Client: The site on my target, the protein component of ribonuclease P from a Pseudomonadota bacterium, features an exposed phenylalanine on a helix. My binder is an 87-residue minibinder.

Target: MGAPRRQRFDRSQRLLTAAAFDAVYKRRIRVVDDCFAVNGAPNDVGHARLGLSIGAKAVGNAVARNRVKRVVRESFRRIAPELGAIDVVVGARNGARTAHNAQLRESLDGLWRKIQKRCAVS

Starting binder: DEEARRELREAERRLREAFTRFIDRIRRSPDPEAAAAKYLRKFYELVFELMTLLDDDEEVADEFDRLFDGLRERLSAAIEEILRESQ

Modelled complex:
């Protein structure tokens, strides 16, 4: 087993394969607000996993992109035990460019609840 | 509307450029099977990024979906051919 220090959260929490991303894409379950879009799908691995699709165009520059990615990962890590067996992919929208960290966290808190609810209705 | 169309043309350009670049990298890789898995995943990551940028216009989003479906099929076929040639 390799060293776990390469990532700020466990590899088991990451969406790592094209098949997993494709499954999320095909389910067409999506929630959005001004800062983020979250796509989701139920999974068979028994715990939540996160994929990121945050581009520099949406958030401005590399420093801003790294800040937004950090906020998303930290928010996901806190909620993941409650999310259950769903995969989520988070993309940044234009509103994330000008939002400070508290606004980003508030946005994600709402979106996690919505995507969880949508994925449970199956 | 006019801005959404401009964003769609840019997204198409980015997706087609990534398609070409990823196929080239897979073909040149010493382990094409591992490279294919990696770059197919990166292609999906780009697709989700572009979808998010195009979310505000349903007609543009639908057009992007059709573009992606076509490119996905072509990417899969190209990867299969590369892997067959490497046997």
């Amino acid at each position: 087993m390799g060293a776990p220090r390469r990532q700020r959260f466990d590899r088991s929490q990451r969406l790592l394969t094209a098949a997993a991303f494709d499954a999320v894409y095909k389910r067409r379950i999506r929630v959005v607000d001004d800062c983020f879009a979250v796509n989701g799908a139920p999974n068979d691995v028994g715990h939540a996993r996160l994929g990121l699709s945050i581009g520099a165009k949406a958030v401005g520059n590399a420093v801003a992109r790294n800040r937004v990615k950090r906020v998303v990962r930290e928010s996901f890590r806190r909620i993941a035990p409650e999310l259950g067996a769903i995969d989520v992919v988070v993309g940044a929208r234009n509103g994330a460019r000008t939002a400070h960290n508290a606004q980003l966290r508030e946005s994600l808190d709402g979106l996690w609840r919505k995507i969880q609810k949508r994925c449970a209705v199956s | 509307d006019e801005e959404a169309r401009r964003e769609l043309r840019e997204a198409e350009r980015r997706l087609r450029e990534a398609f070409t670049r990823f196929i080239d990298r897979i073909r040149r890789s010493p382990d094409p099977e591992a490279a294919a898995a990696k770059y197919l995943r990166k292609f999906y990551e780009l697709v989700f990024e572009l979808m998010t940028l195009l979310d505000d216009d349903e007609e543009v989003a639908d057009e992007f979906d059709r573009l992606f479906d076509g490119l996905r099929e072509r990417l899969s076929a190209a990867i299969e051919e590369i892997l067959r040639e490497s046997q």

How do they meet?

Consultant: The binder's second helix lies across that residue, target Phe21, and reaches the neighboring strands. Its third helix meets target Tyr25, and the loop between them faces target Arg30 and Arg93. All structures and effects on binding here are a model's predictions, not measurements.

Client: The first round mutates binder Tyr44 to Leu. What happens?

Consultant: It is predicted to impair binding. Tyrosine rests against target Ala18, Phe21 and Asp22 and hydrogen bonds to Asp22. Leucine loses that bond and the Ala18 contact, which probably outweighs a new contact between binder Val47 and target Tyr25.

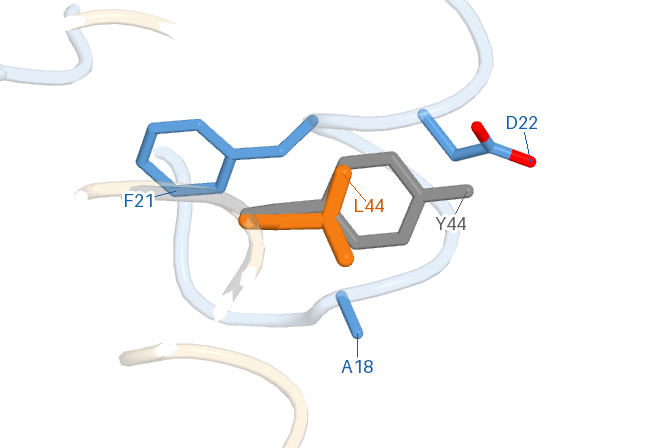
Tyr44 to Leu beside target Ala18, Phe21 and Asp22, with the old side chain gray, the new one orange and target residues blue. These views use one predicted model apiece and draw its polar contacts as dashes; the text follows the consensus of the predictions, so the two can differ.

Client: What about Asp65 to Gln, in the third helix?

Consultant: Predicted binding is improved, so this becomes the parent sequence. Aspartate hydrogen bonds to target Tyr25 and forms a salt bridge with Arg28. Glutamine hydrogen bonds to Arg28, while binder Asp69 takes over Tyr25. The gain may come from sharing those partners more comfortably.

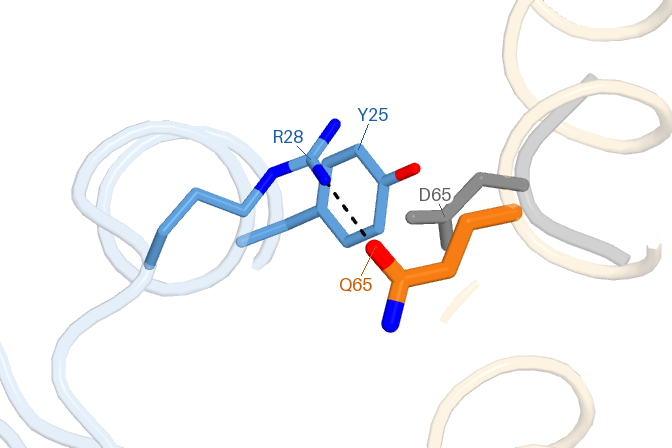
Asp65 to Gln with target Tyr25 and Arg28.

Client: And Tyr44 to Asn?

Consultant: That is far less likely to bind, by the model. No reliable pose emerges, but asparagine is presumably too short and polar to cover target Phe21 while reaching Asp22.

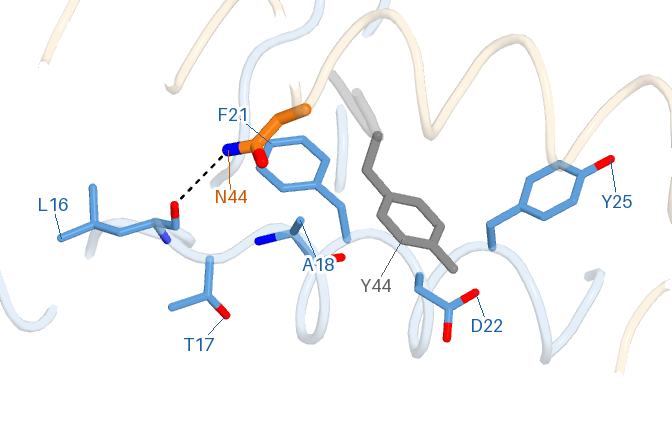
Tyr44 to Asn near target Ala18, Phe21, Asp22 and Tyr25.

Client: Suppose Thr52 goes to Glu and Phe68 to Leu.

Consultant: The pair is predicted to destabilize the complex greatly, leaving its arrangement uncertain. In the parent, Thr52 sits against target Gly91 and Arg93, and Phe68 against Tyr25. Crowding from glutamate or loss of the ring could each be responsible.

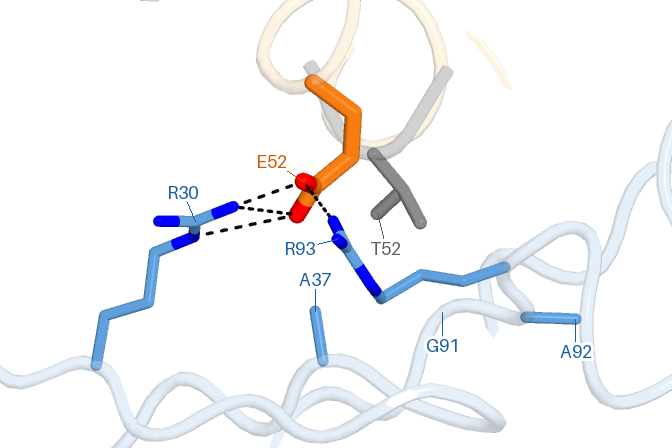
Thr52 to Glu near target Arg30, Gly91, Ala92 and Arg93.

Client: How about Phe48 to Met, Phe68 to Leu and Asp69 to Glu?

Consultant: Predicted binding is sharply reduced, with no dependable pose. Phe48 normally nestles among target Phe21, Val24, Tyr25, Asn39 and Val89. Phe68 touches Tyr25, and Asp69 bonds with Tyr25 and Arg28. All border the same tyrosine, so the blame cannot be divided.

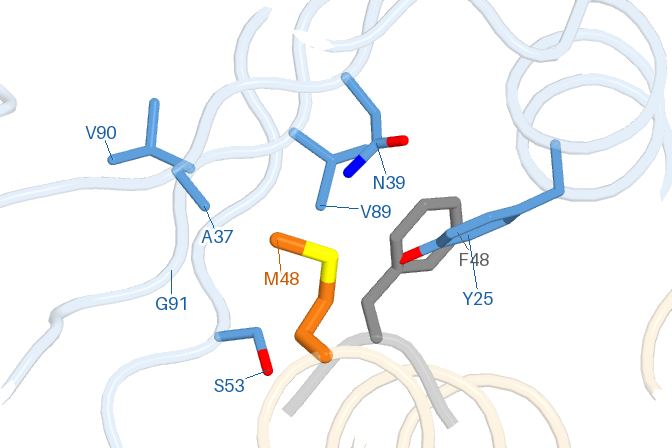
Phe48 to Met near target Tyr25, Asn39 and Val89.

Client: This round combines Arg41 to Tyr, Asp56 to Glu and Arg72 to Ala.

Consultant: It is predicted to bind more weakly. Tyrosine still lies against target Leu16 and Phe21, but the hydrogen bond moves from the backbone of Leu16 to that of Leu15. Glu56 keeps the salt bridge to target Arg93. Alanine gives up Arg72's bridge to target Asp22, a plausible cost that is not isolated here.

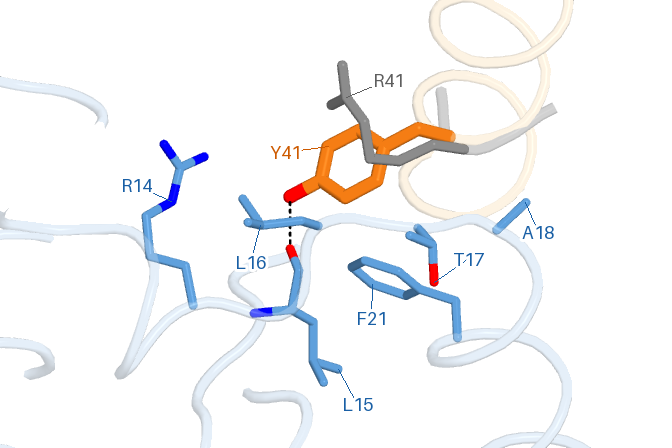
Arg41 to Tyr with target Leu15, Leu16, Thr17 and Phe21.

Client: What do Glu45 to Gln and Glu49 to Gln do?

Consultant: Together they are predicted to improve binding, and both join the parent sequence. Gln45 stays against target Phe21 and adds a hydrogen bond to the backbone of target Leu52. Gln49 adds target Ile54 to its existing contacts with Ser53 and Gly55. Neutral amides may suit this uncharged stretch, since they can donate hydrogen bonds and cost less to bury than carboxylates.

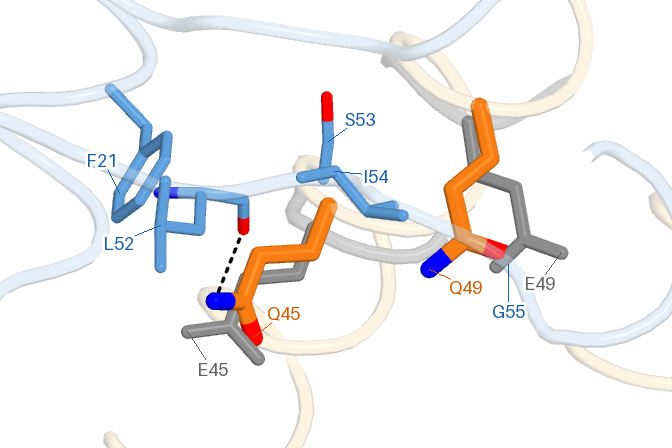
Glu45 to Gln and Glu49 to Gln with target Phe21, Leu52, Ser53, Ile54 and Gly55.

Client: Then Tyr44 to Asp, Gln49 to Glu and Thr52 to Ala?

Consultant: By the model, binding becomes much less likely, and the binder has no clear placement. Aspartate would put a negative charge near target Asp22, Glu49 restores a charge by Ser53, and alanine cannot make Thr52's side-chain bond to the backbone of target Ala92. Earlier rounds make position 44 a likely culprit.

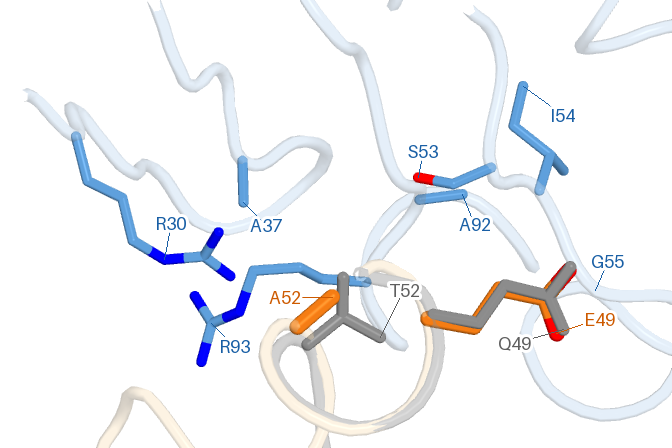
Thr52 to Ala and Gln49 to Glu, laid onto the parent's pose, near target Ser53, Gly55, Ala92 and Arg93.

Client: Take Tyr44 to Phe with Met51 to Ser.

Consultant: These are predicted to impair binding severely. Phenylalanine still covers target Phe21 but cannot hydrogen bond to Asp22. Serine trades methionine's packing against target Tyr25 and Arg30 for a bond from its own backbone to Arg30. Binder Asp69 also loses its partners, although Gln65 engages Tyr25. Either mutation could be costly.

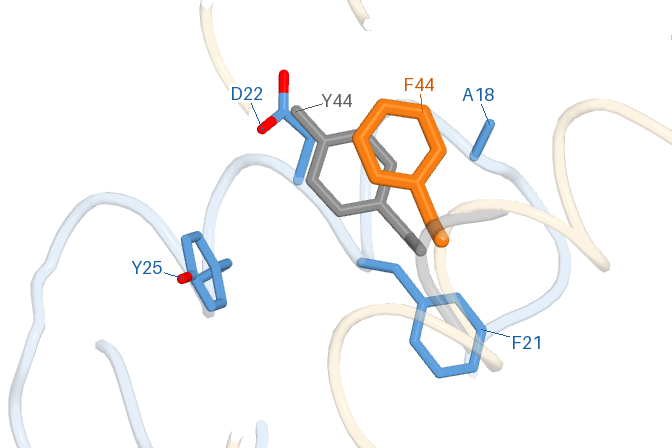
Tyr44 to Phe with target Ala18, Phe21, Asp22 and Tyr25.

Client: And Ala37 to Lys with Phe48 to His?

Consultant: Predicted binding is greatly reduced, and the model cannot settle on a pose. Ala37 only grazes target Ala18, whereas Phe48 sits between target Phe21, Tyr25 and Val89. Polar histidine probably suits that greasy hollow poorly, though lysine may contribute.

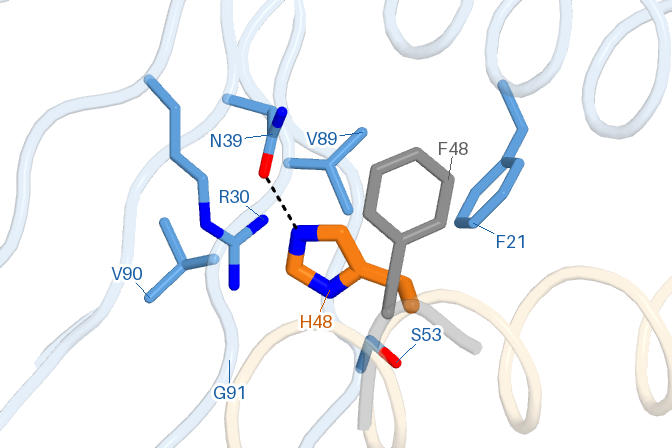
Phe48 to His near target Phe21, Asn39 and Val89.

Client: What if Arg41 goes to Lys, Tyr44 to Phe and Phe48 to Tyr?

Consultant: That variant is predicted to bind far more weakly. Lysine loses contact with target Thr17, and Phe44 lacks the Asp22 bond. Tyr48 gains hydrogen bonds to the target backbone at Phe21 and Tyr25, and binder Thr52 gains one to Arg30. New bonds apparently do not make up for the losses, whichever mutation causes them.

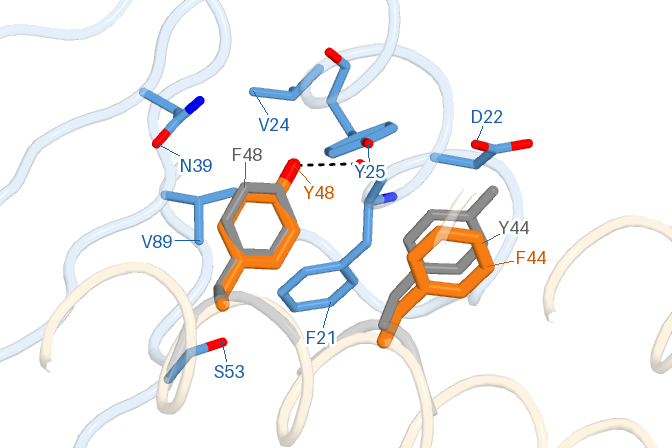
Phe48 to Tyr and Tyr44 to Phe with target Phe21, Asp22, Tyr25 and Val89.

Client: How do Leu40 to Phe and Asp55 to Gln fare?

Consultant: They are predicted to destabilize the complex substantially. Phenylalanine touches target Ala18 just as leucine does. In the loop, Asp55 forms salt bridges with target Arg30 and Arg93 and touches Val32, while glutamine merely leans on Arg93. The lost charge seems the likelier cause.

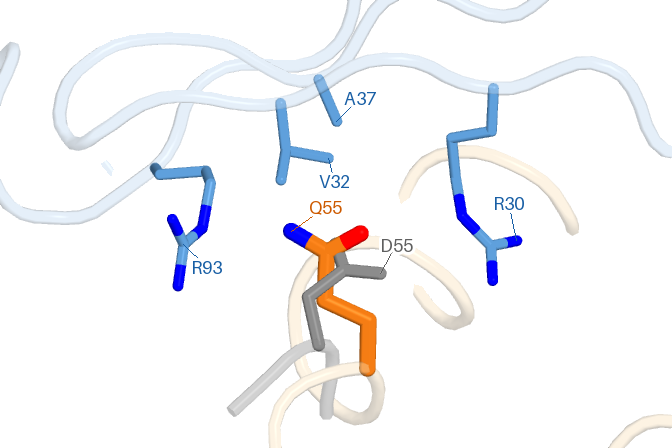
Asp55 to Gln with target Arg30, Val32 and Arg93.

Client: Consider Tyr44 to Leu with Glu73 to Ala.

Consultant: Predicted binding is much reduced. Position 73 has no lasting contact with the target in either form. That points toward leucine, which gives up the hydrogen bond to target Asp22 and the contact with Tyr25.

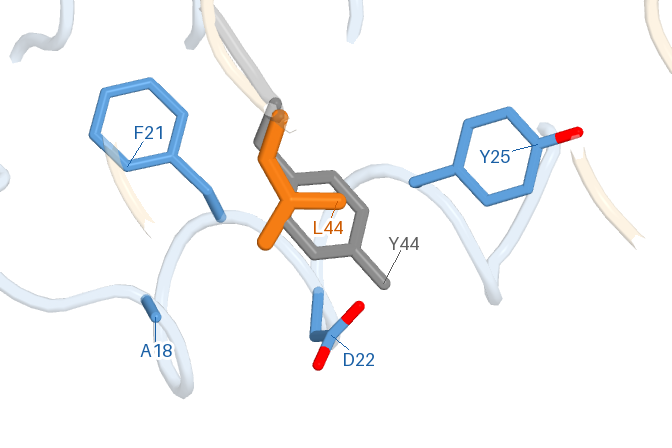
Tyr44 to Leu with target Ala18, Phe21, Asp22 and Tyr25.

Client: What about Leu40 to Met and Gln65 to Phe?

Consultant: The result is less likely to bind, by the model. Methionine keeps the contact with target Ala18. Phenylalanine lies against target Tyr25 and Arg28 without glutamine's hydrogen bonds, and binder Asp56 loses its bridge to Arg93. Packing may be a poor substitute for those polar links.

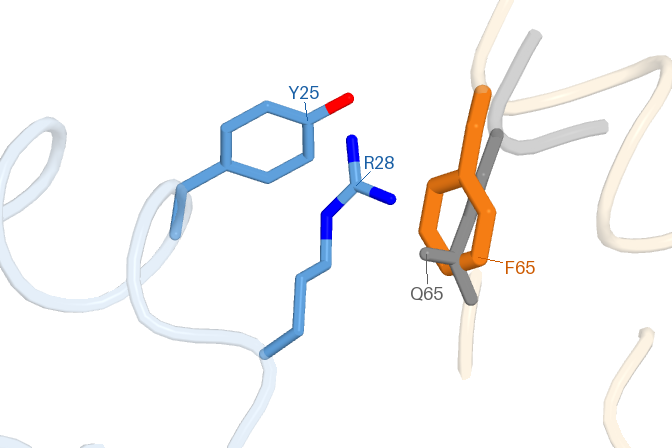
Gln65 to Phe with target Tyr25 and Arg28.

Client: And Tyr44 to Leu alone, on this parent sequence?

Consultant: It is predicted to impair binding heavily. The Asp22 bond and Tyr25 contact on the target disappear again, so the large loss does not require the mutation at 73.

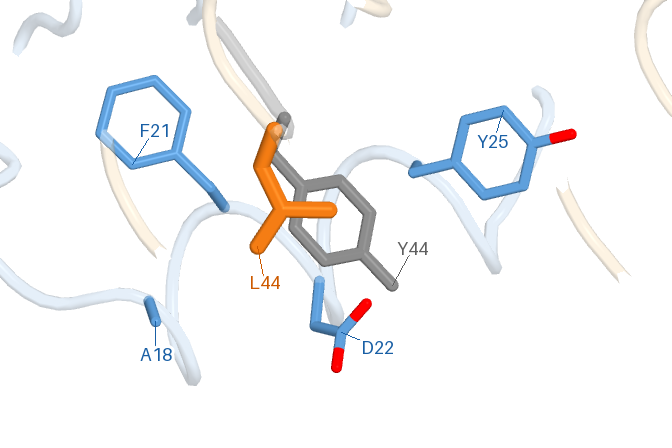
Tyr44 to Leu beside target Ala18, Phe21, Asp22 and Tyr25.

Client: What does Asp56 to Glu do by itself?

Consultant: The binder is predicted to bind more weakly. The salt bridge to target Arg93 fades to a glancing contact, and binder Gln49 leaves target Gly55. The charge is the same, so the extra length probably misplaces it in this setting.

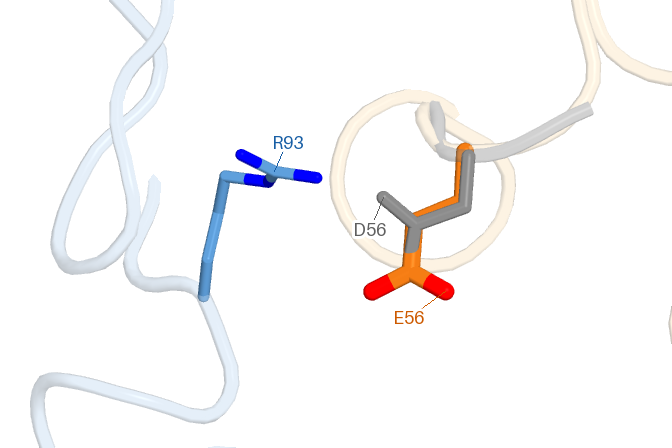
Asp56 to Glu with target Arg93.

Client: And Thr52 to Ala, Asp56 to Glu and Ala61 to Phe?

Consultant: This combination is predicted to stabilize the complex and becomes the parent sequence. Ala52 loses the bond to target Ala92 but still touches Gly91, and its backbone bonds to Arg93. Glu56 switches from Arg93 to target Arg30, replacing Asp55 there, and touches Val32. Phe61 lies against Arg30, where alanine had no lasting contact. Binder Glu10 also gains a salt bridge to target Lys57. Since Glu56 alone is unfavorable, its neighbors probably matter, but no single mutation can be credited.

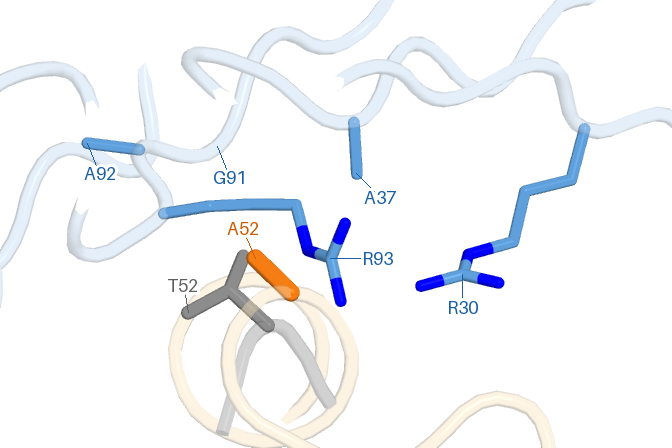
Thr52 to Ala near target Arg30, Gly91, Ala92 and Arg93.

Client: Which design is best overall?

Consultant: That last one, with predicted binding far better than the start and a confidently modelled interface. It carries Gln45, Gln49, Ala52, Glu56, Phe61 and Gln65.

Final binder: DEEARRELREAERRLREAFTRFIDRIRRSPDPEAAAAKYLRKFYQLVFQLMALLDEDEEVFDEFQRLFDGLRERLSAAIEEILRESQ

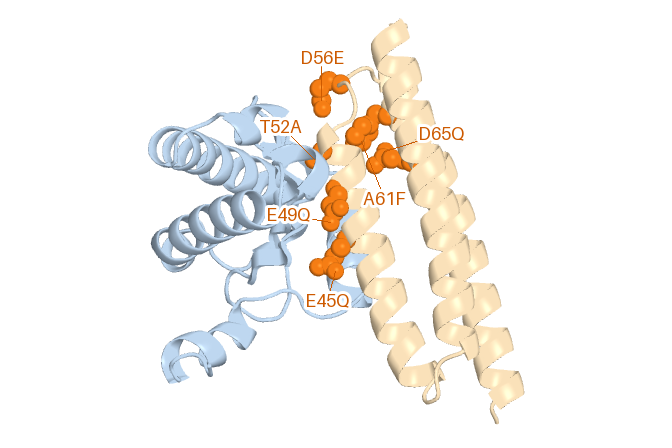
The final complex, with the target pale blue, the binder pale orange and side chains that differ from the start as orange spheres.

Client: So what does this target want?

Consultant: The predictions favor an aromatic center: binder Tyr44 covering target Phe21 and bonding to Asp22, and Phe48 in the hollow by Tyr25 and Val89. Evidence is firmest for Tyr44, since Phe48 changes only alongside other mutations. Binder Arg41, Met51 and Phe68 surround this center and look worth keeping, with the same caveat.

At the rim, they favor neutral amides at binder 45 and 49 along target Leu52 to Gly55, Gln65 and Asp69 by target Arg28 and Tyr25, and Arg72 opposite target Asp22. Near target Arg30 and Arg93, they favor an acidic loop, with Ala52, Glu56 and Phe61 taken as a set.

They argue against replacing Tyr44 or lengthening Asp56 alone and, more tentatively, against polar groups at 48 or neutralizing Asp55.